The starting design is an antibody Fv modelled against nitrogen regulatory protein P-II.

Target sequence: MKKVEAIIHSYKIEEVKLALVNVGIIGMTISELKGFGSQKGVTTRYRGSEYKVEFLPKIKVEIVVDDEQADYIVQQISLAARTGEIGDGKIFVRPINNVIRIRTNEQGIAAM

Starting design: VH: QITLKESGPTLVKPTQTLTLTCTFSGFSSSKSSVVLSWIRQPPGKALEWLASIFNKKIKVYNPSLKSRLTVTKDTSKNQVVLTMTNMDPVDTATYYCARQDGTTLDYWGQGTLVTVSS VL: DIQMTQSPSSLSTSVGDRVTITCRASQDISIHLAWYQQKPGKAPKLLIYDAKKLQSGVASRFSGSGSGTDFTFTISSLQPEDVATYFCQQQYANIFTFGQGTKLEIK

Predicted starting complex, target first:
Amino acid sequence: MKKVEAIIHSYKIEEVKLALVNVGIIGMTISELKGFGSQKGVTTRYRGSEYKVEFLPKIKVEIVVDDEQADYIVQQISLAARTGEIGDGKIFVRPINNVIRIRTNEQGIAAM
Amino acid sequence: QITLKESGPTLVKPTQTLTLTCTFSGFSSSKSSVVLSWIRQPPGKALEWLASIFNKKIKVYNPSLKSRLTVTKDTSKNQVVLTMTNMDPVDTATYYCARQDGTTLDYWGQGTLVTVSS
Amino acid sequence: DIQMTQSPSSLSTSVGDRVTITCRASQDISIHLAWYQQKPGKAPKLLIYDAKKLQSGVASRFSGSGSGTDFTFTISSLQPEDVATYFCQQQYANIFTFGQGTKLEIK
């Protein structure tokens, strides 16, 4: 099992959500974030006392998928979130040892 | 060398179920996010996307036709199968199988004309 | 549902002329637009993807531009072998739609 975590432009959430729902991914979690890592809108100055590092609104989307689906889901998120500009974000993929459904105690693939 | 070939009946009566098979070669669906799609084109008219399949769990259907369509994939035979129920003369079209790469259809089969008439 | 509208529906021009075909989406589709060539009795052939990127093996006289809702396909100098129907295609959230096509003929 893999956990897919995508940090995307906040205004891309509806397109990403629809792309995932349309391929049968219903269980997803989002978090509202602020982040930076691009040069856009950044102004820096040392000793002269002007620092401008702008945190931009981002959304983190988290889903857990089967190993077989991980590459496909990463591609779906990438295609839906991409603008071609700096700041499109990143997708992180990591293995998950187990998933437990709190209501029923189902475990692993059965809990997804 | 990438190839896709559609096979199945060329004549179907109204209300019958159409079953088409796409046999593909020259690429492996197990190594990449490879998706196979079905598209149809009525004579002299625009193309219409029908369905796409990645695997047993991930399939997408044209919402306007979803109740009539089923797509399955047999990786052991390199085949994708489309089933369309309750055929009508307006469903007369050339049916294509295509490989999807990202948001586009980069390789197409030659197509098979299916005529629906009594 | 996203509608794709092509203009013109047919075009007749001379070898060597510049050909321009437009495609308009009913909503913003970013750069997710492709252009296809279809010759009579043949399957479509992908020419342009991501609005402006040339598919491998496609002649450099073909080009695309645009983003958002308005897209343009251009043949810089029409050749005899370019007689075909051309159409655009978009994909939004895994749902595909195609333009109605532009039939291109040579005088």

With each chain numbered sequentially, heavy-chain Val35, Phe54 and Ile58 gather around target Tyr72 on a largely helical surface. Heavy-chain Val60 and Thr103 rest on target Val23 and Leu79, respectively. Light-chain residues 92 to 94 follow the helix bearing target Glu15 and Asn22. All structures and binding effects here are computed, not measured, and may be mistaken.

## Candidate 1

Computationally, heavy-chain Ser33Val + Val35Tyr + Ile58Pro with light-chain Ala93Ser binds far less favorably than the parent, the best design so far. Heavy-chain Ile58 originally covers target Val23, Gln69 and Tyr72. Proline may distort that loop, but no reliable pose emerges to show it.

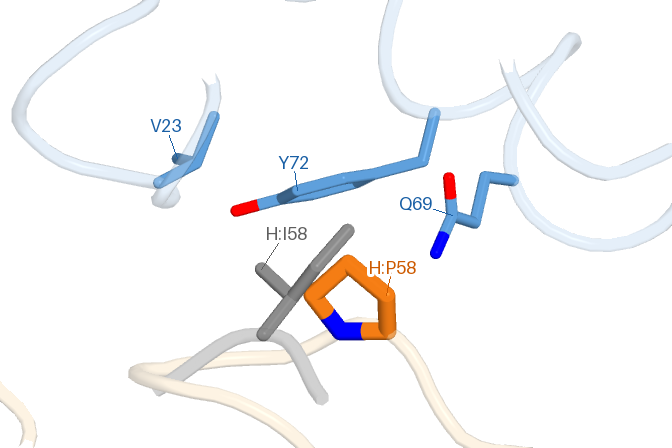
Heavy-chain Ile58Pro, with the old side chain gray, the new one orange, and target Val23, Gln69 and Tyr72 blue. Each close-up shows one of several predicted models, with close polar atoms joined by dashes; the description keeps to bonds found in a majority of the models.

## Candidate 2

The heavy-chain Phe54Tyr + Gly102Tyr variant is predicted to bind worse. Tyr54 stays against target Tyr72 and adds a hydrogen bond to the target Glu68 backbone, while heavy-chain Tyr102 settles on target Gln75 and Leu79, which glycine only grazes. These added contacts do not explain the loss.

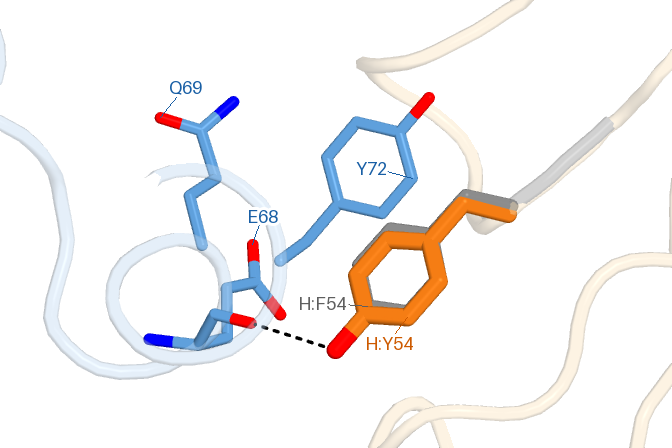
Heavy-chain Phe54Tyr beside target Glu68, Gln69 and Tyr72.

## Candidate 3

With heavy-chain Ser33Gly + light-chain Ala93Asp, the modelled hold is far weaker, and the pose is uncertain. In the parent, light-chain Ala93 lies against target Leu18 and makes a backbone hydrogen bond to target Asn22. A carboxylate may be costly beside that leucine, although the glycine could also contribute.

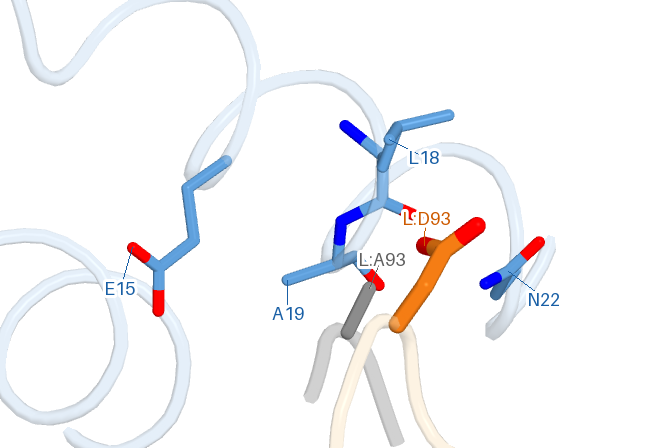
Light-chain Ala93Asp overlaid on the parent's pose, near target Glu15, Leu18 and Asn22.

## Candidate 4

Under light-chain His32Tyr + Ile95Asn, predicted affinity falls sharply. His32 normally hydrogen-bonds to the target Leu79 backbone, and the longer tyrosine may not reproduce that geometry. Without a dependable pose, its effect cannot be traced or separated from its partner's.

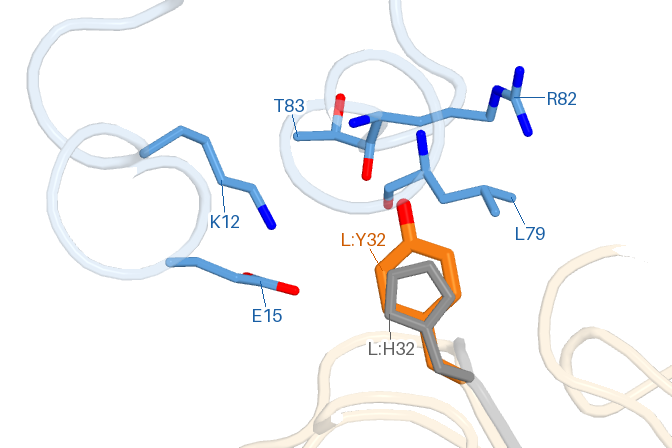
Light-chain His32Tyr overlaid on the parent's pose, near target Leu79, Arg82 and Thr83.

## Candidate 5

Heavy-chain Lys59His with light-chain Tyr92His + Ala93Trp + Asn94Leu has far lower computed affinity and cannot be placed reliably. The parent's light-chain Asn94 hydrogen-bonds to target Gln76 and the target Ala19 backbone. Leucine has no amide for such bonds, and the adjacent tryptophan may crowd the helix.

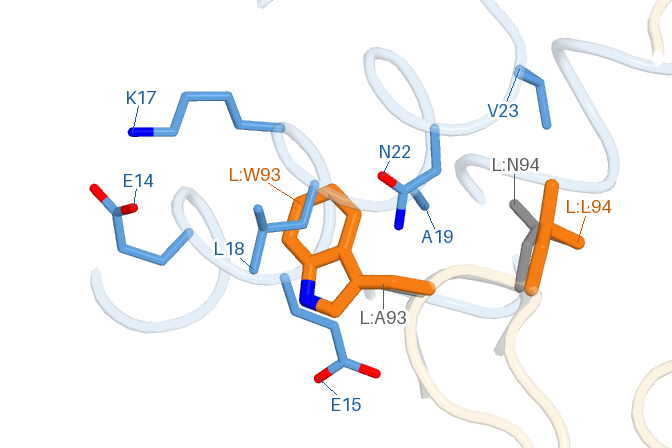
Light-chain Ala93Trp + Asn94Leu overlaid on the parent's pose, along target Leu18, Ala19 and Asn22.

## Candidate 6

Heavy-chain Lys57Asn + Ile58Ser + Val60Thr with light-chain Asn94Gln sends expected affinity steeply down. The heavy-chain swaps remove the charge that pairs with target Asp66 and reduce the nonpolar cover over target Val23. Either could matter, but the new arrangement is unresolved.

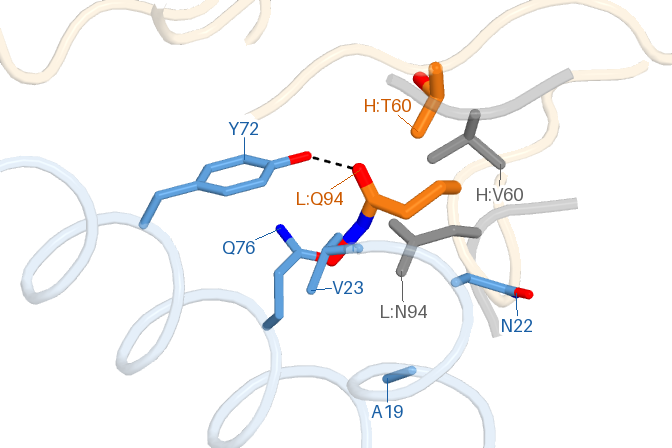
Light-chain Asn94Gln + heavy-chain Val60Thr among target Ala19, Val23 and Gln76.

## Candidate 7

Computationally, heavy-chain Ser33Arg + Asn55Trp with light-chain Ser30Lys + Tyr92Leu binds far less favorably. Small residues at the interface margin become bulky, and the ring lying on target Glu15 disappears. Crowding is plausible, though no clear pose confirms it.

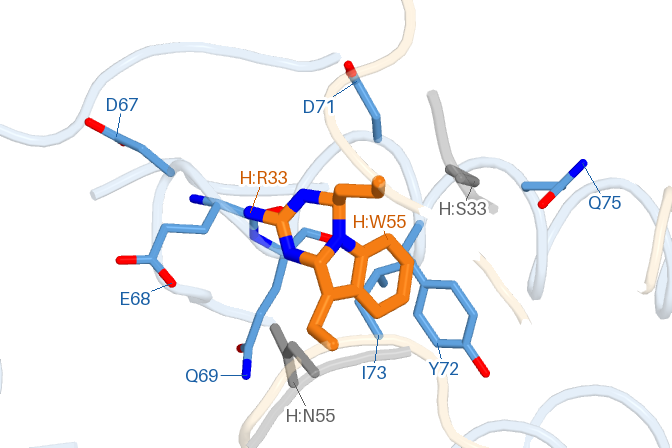
Heavy-chain Ser33Arg + Asn55Trp overlaid on the parent's pose, near target Glu68, Asp71 and Tyr72.

## Candidate 8

The heavy-chain Gly102Thr + light-chain Tyr92Asn variant is predicted to bind worse. Threonine only brushes target Gln75, and asparagine gives up the packing on target Glu15. Light-chain His32 and Asn94 also lose their hydrogen bonds to the target backbone, suggesting that the ring may help seat the light chain.

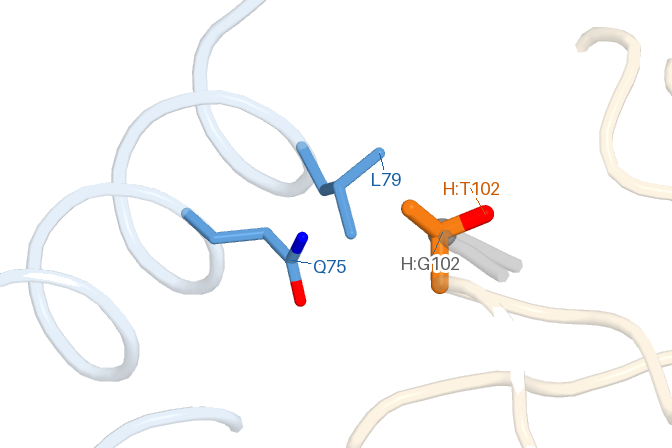
Heavy-chain Gly102Thr beside target Gln75 and Leu79.

## Candidate 9

With heavy-chain Phe54Lys and light-chain His32Ala + Tyr92Phe + Ala93Lys, the modelled hold is far weaker, leaving no trustworthy pose. The swaps remove an aromatic partner of target Tyr72 and the histidine bonded to target Leu79, and introduce charge where alanine meets target Leu18. Any could contribute.

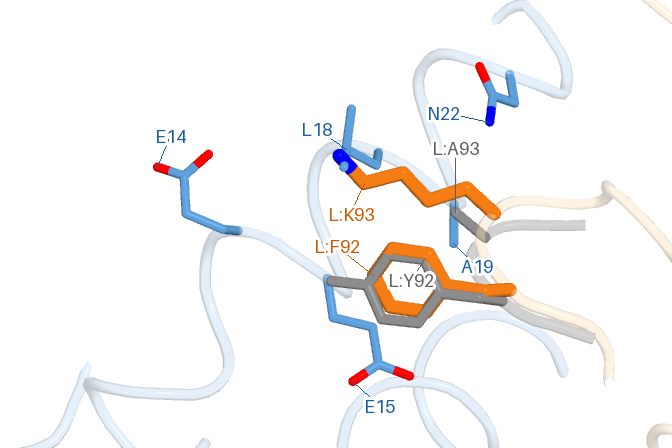
Light-chain Ala93Lys + Tyr92Phe overlaid on the parent's pose, near target Glu15, Leu18 and Asn22.

## Candidate 10

For heavy-chain Gly102Ser + light-chain Asn94Val, computed binding is judged far worse. Valine cannot make asparagine's side-chain hydrogen bonds, so the links to target Ala19 and Gln76 are likely casualties. The placement is uncertain, however, and serine may share responsibility.

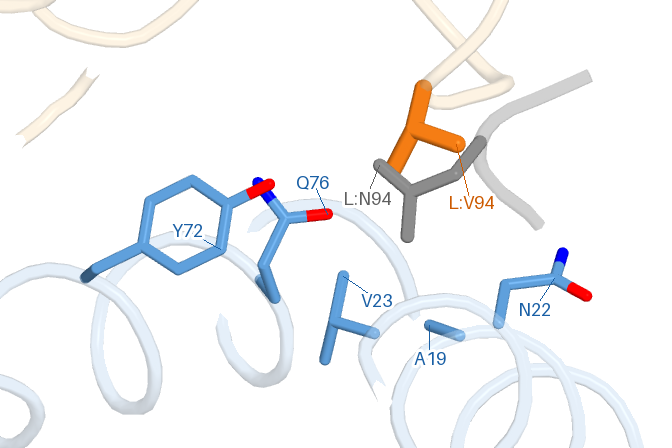
Light-chain Asn94Val among target Ala19, Val23 and Gln76.

## Candidate 11

Heavy-chain Lys57Ala + Ile58Phe with light-chain Tyr92Asp + Ile95Pro has far lower predicted affinity and no settled pose. Alanine cannot keep the salt bridge to target Asp66, and aspartate may repel target Glu15 where the parent's tyrosine lies against it.

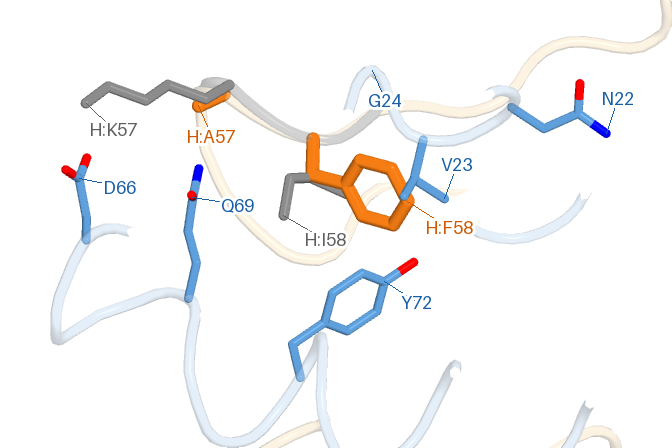
Heavy-chain Ile58Phe + Lys57Ala overlaid on the parent's pose, near target Val23, Asp66 and Tyr72.

## Candidate 12

Under heavy-chain Phe54Tyr + Ile58Arg and light-chain Ser30Pro + Tyr92Phe, expected affinity drops sharply. The new contacts are unknown, but a long, charged arginine seems ill suited to isoleucine's place between target Val23 and Tyr72.

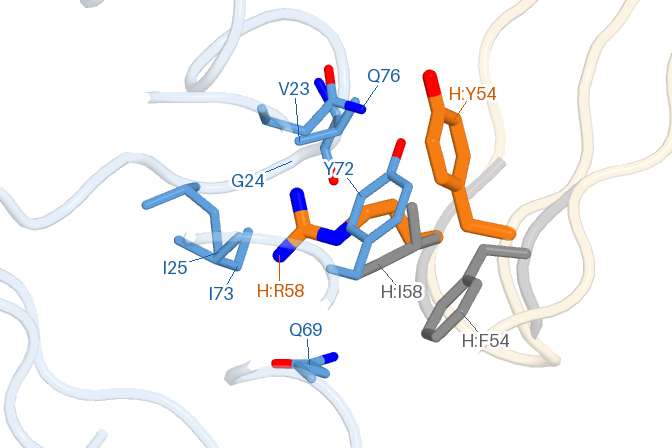
Heavy-chain Ile58Arg + Phe54Tyr overlaid on the parent's pose, near target Val23, Ile25 and Tyr72.

## Candidate 13

Computationally, heavy-chain Val35Lys + Val60Tyr binds far less favorably. The parent's valines fit against target Tyr72 and Val23, respectively. Buried charge or excess bulk could disrupt that fit, though the variant cannot be positioned well enough to tell.

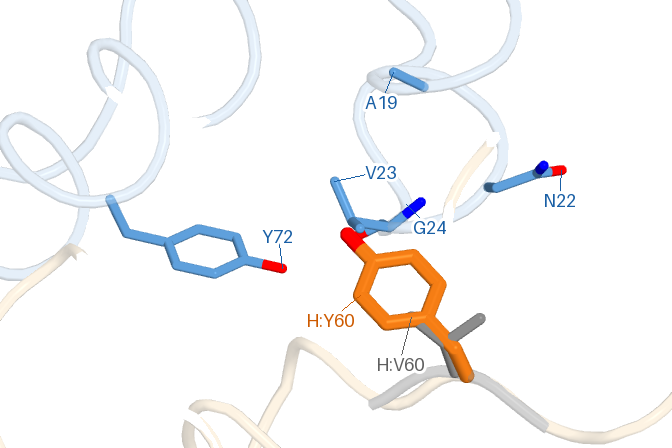
Heavy-chain Val60Tyr overlaid on the parent's pose, near target Asn22, Val23 and Gly24.

## Candidate 14

The heavy-chain Asn55Arg + light-chain Asn94Met variant is predicted to bind far worse, with an unresolved pose. Methionine might preserve packing on target Val23, but it lacks the amide suited to target Ala19 and Gln76. Arginine's share is unknown.

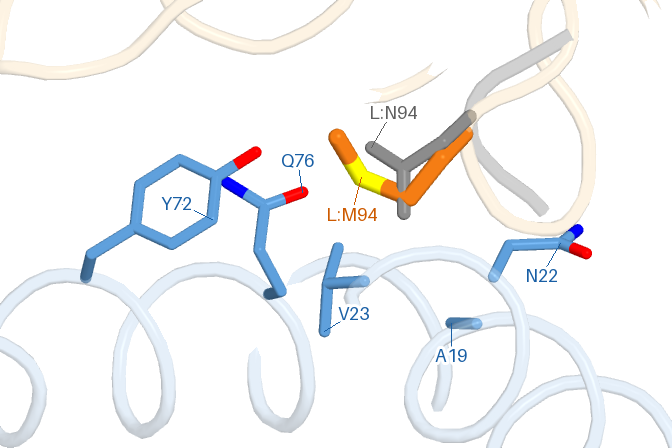
Light-chain Asn94Met among target Ala19, Val23 and Gln76.

## Candidate 15

With heavy-chain Val60Ser + light-chain Tyr92Trp, the binder is predicted to hold the target more firmly, and both swaps carry forward. Tryptophan keeps the packing on target Glu15, adds a hydrogen bond to it, and reaches target Leu18, as befits a broad ring with an NH donor. Serine still meets target Val23.

Elsewhere, heavy-chain Lys59 now pairs backbone to backbone with target Val23, heavy-chain Ile58 reaches target Ile25, and light-chain Ile95 rests on target Asn22. The smaller serine may allow a closer approach, but neither swap is tested alone.

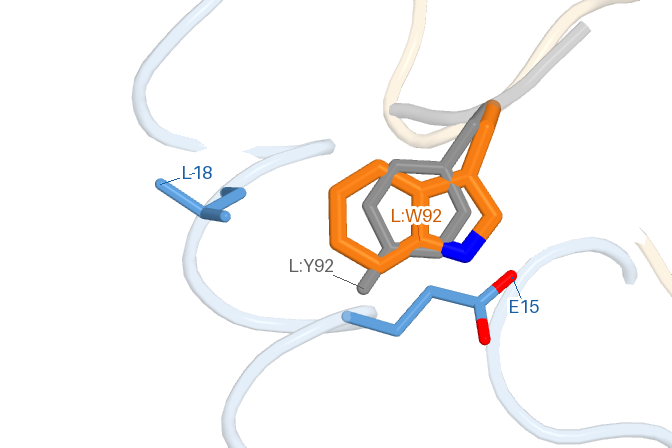
Light-chain Tyr92Trp beside target Glu15 and Leu18.

## Candidate 16

For heavy-chain Ser33Ile + Asn55Ser, computed binding is judged better, making this the new parent. Ser33 has no stable contact, whereas isoleucine lies across target Asp71, Tyr72 and Gln75. Heavy-chain Asn55, by now hydrogen-bonded to target Glu68, becomes a serine that only skims target Gln69. The added packing plausibly outweighs the lost bond.

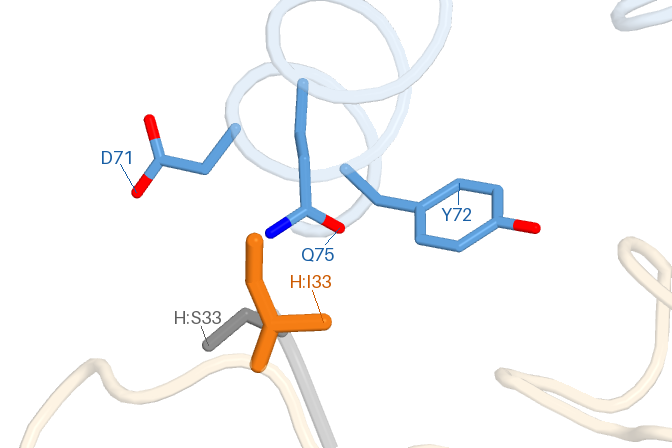
Heavy-chain Ser33Ile beside target Asp71, Tyr72 and Gln75.

## Candidate 17

Heavy-chain Lys31Ile + Ile33Val has lower predicted affinity, so the parent stays. Valine, one carbon smaller, loses isoleucine's contacts with target Asp71, Tyr72 and Gln75, suggesting that reach matters. Losing the lysine's glancing contact with target Asp71 may also count.

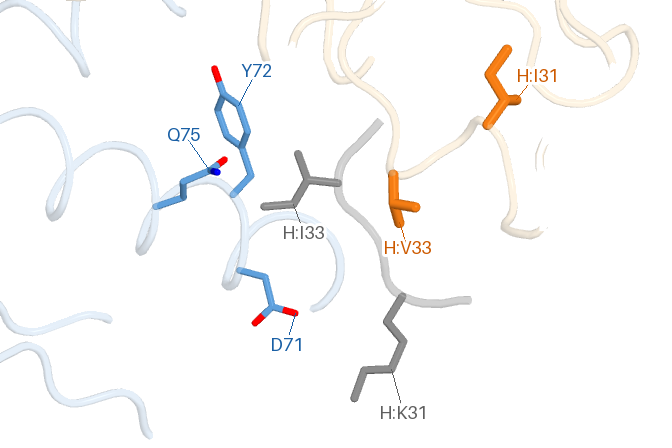
Heavy-chain Ile33Val + Lys31Ile near target Asp71, Tyr72 and Gln75.

## Candidate 18

Under heavy-chain Ile58Leu + Gly102Glu and light-chain Ile31Phe + Phe96Ile, predicted affinity rises, and all four swaps are kept. Leucine trades target Val23 for Ile73 while retaining target Ile25, Gln69 and Tyr72, so its branching may better suit this largely nonpolar patch. Glutamate lies against target Leu79, which glycine hardly reaches. Light-chain Phe31 only grazes target Thr83, and light-chain position 96 makes no lasting target contact before or after. No single swap can be credited.

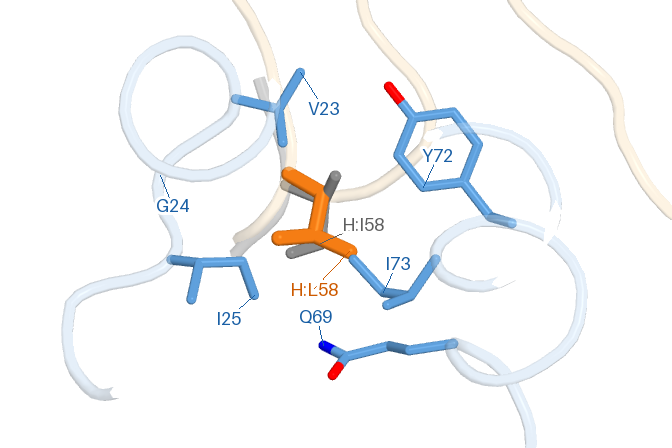
Heavy-chain Ile58Leu among target Val23, Ile25, Tyr72 and Ile73.

## The resulting interface

Candidate 18 is the best design overall and is predicted to bind far better than the start, with a confidently modelled interface.

Final design: VH: QITLKESGPTLVKPTQTLTLTCTFSGFSSSKSIVVLSWIRQPPGKALEWLASIFSKKLKSYNPSLKSRLTVTKDTSKNQVVLTMTNMDPVDTATYYCARQDETTLDYWGQGTLVTVSS VL: DIQMTQSPSSLSTSVGDRVTITCRASQDISFHLAWYQQKPGKAPKLLIYDAKKLQSGVASRFSGSGSGTDFTFTISSLQPEDVATYFCQQQWANIITFGQGTKLEIK

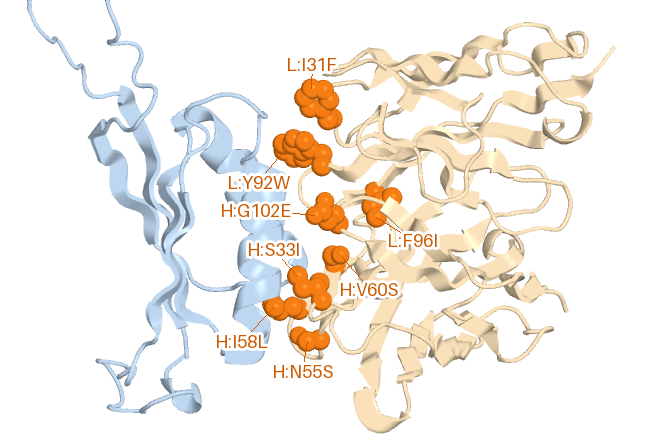
The final complex, with the target pale blue, the binder pale orange, and side chains that differ from the start as orange spheres.

The predictions favor a nonpolar enclosure for target Tyr72, built from heavy-chain Ile33, Val35, Phe54 and Leu58. Beside it, they favor a small heavy-chain residue at 60, with the backbone of 59 bonded to target Val23. Target Leu79 is covered by heavy-chain Glu102 and Thr103 and by light-chain His32, which also bonds to its backbone. Along the helix from target Glu15 to Val23, the preferred light-chain pattern is a large aromatic hydrogen-bond donor at 92, a small alanine at 93 and asparagine's short amide at 94.

The predictions disfavor charge at heavy-chain 35, 54 or 58, shortening heavy-chain Ile33, and bulk at heavy-chain 60. In the light chain, they disfavor losing the ring at 92, adding bulk or charge at 93, and replacing His32 or Asn94. These cautions are inferences, since every swap is made alongside others.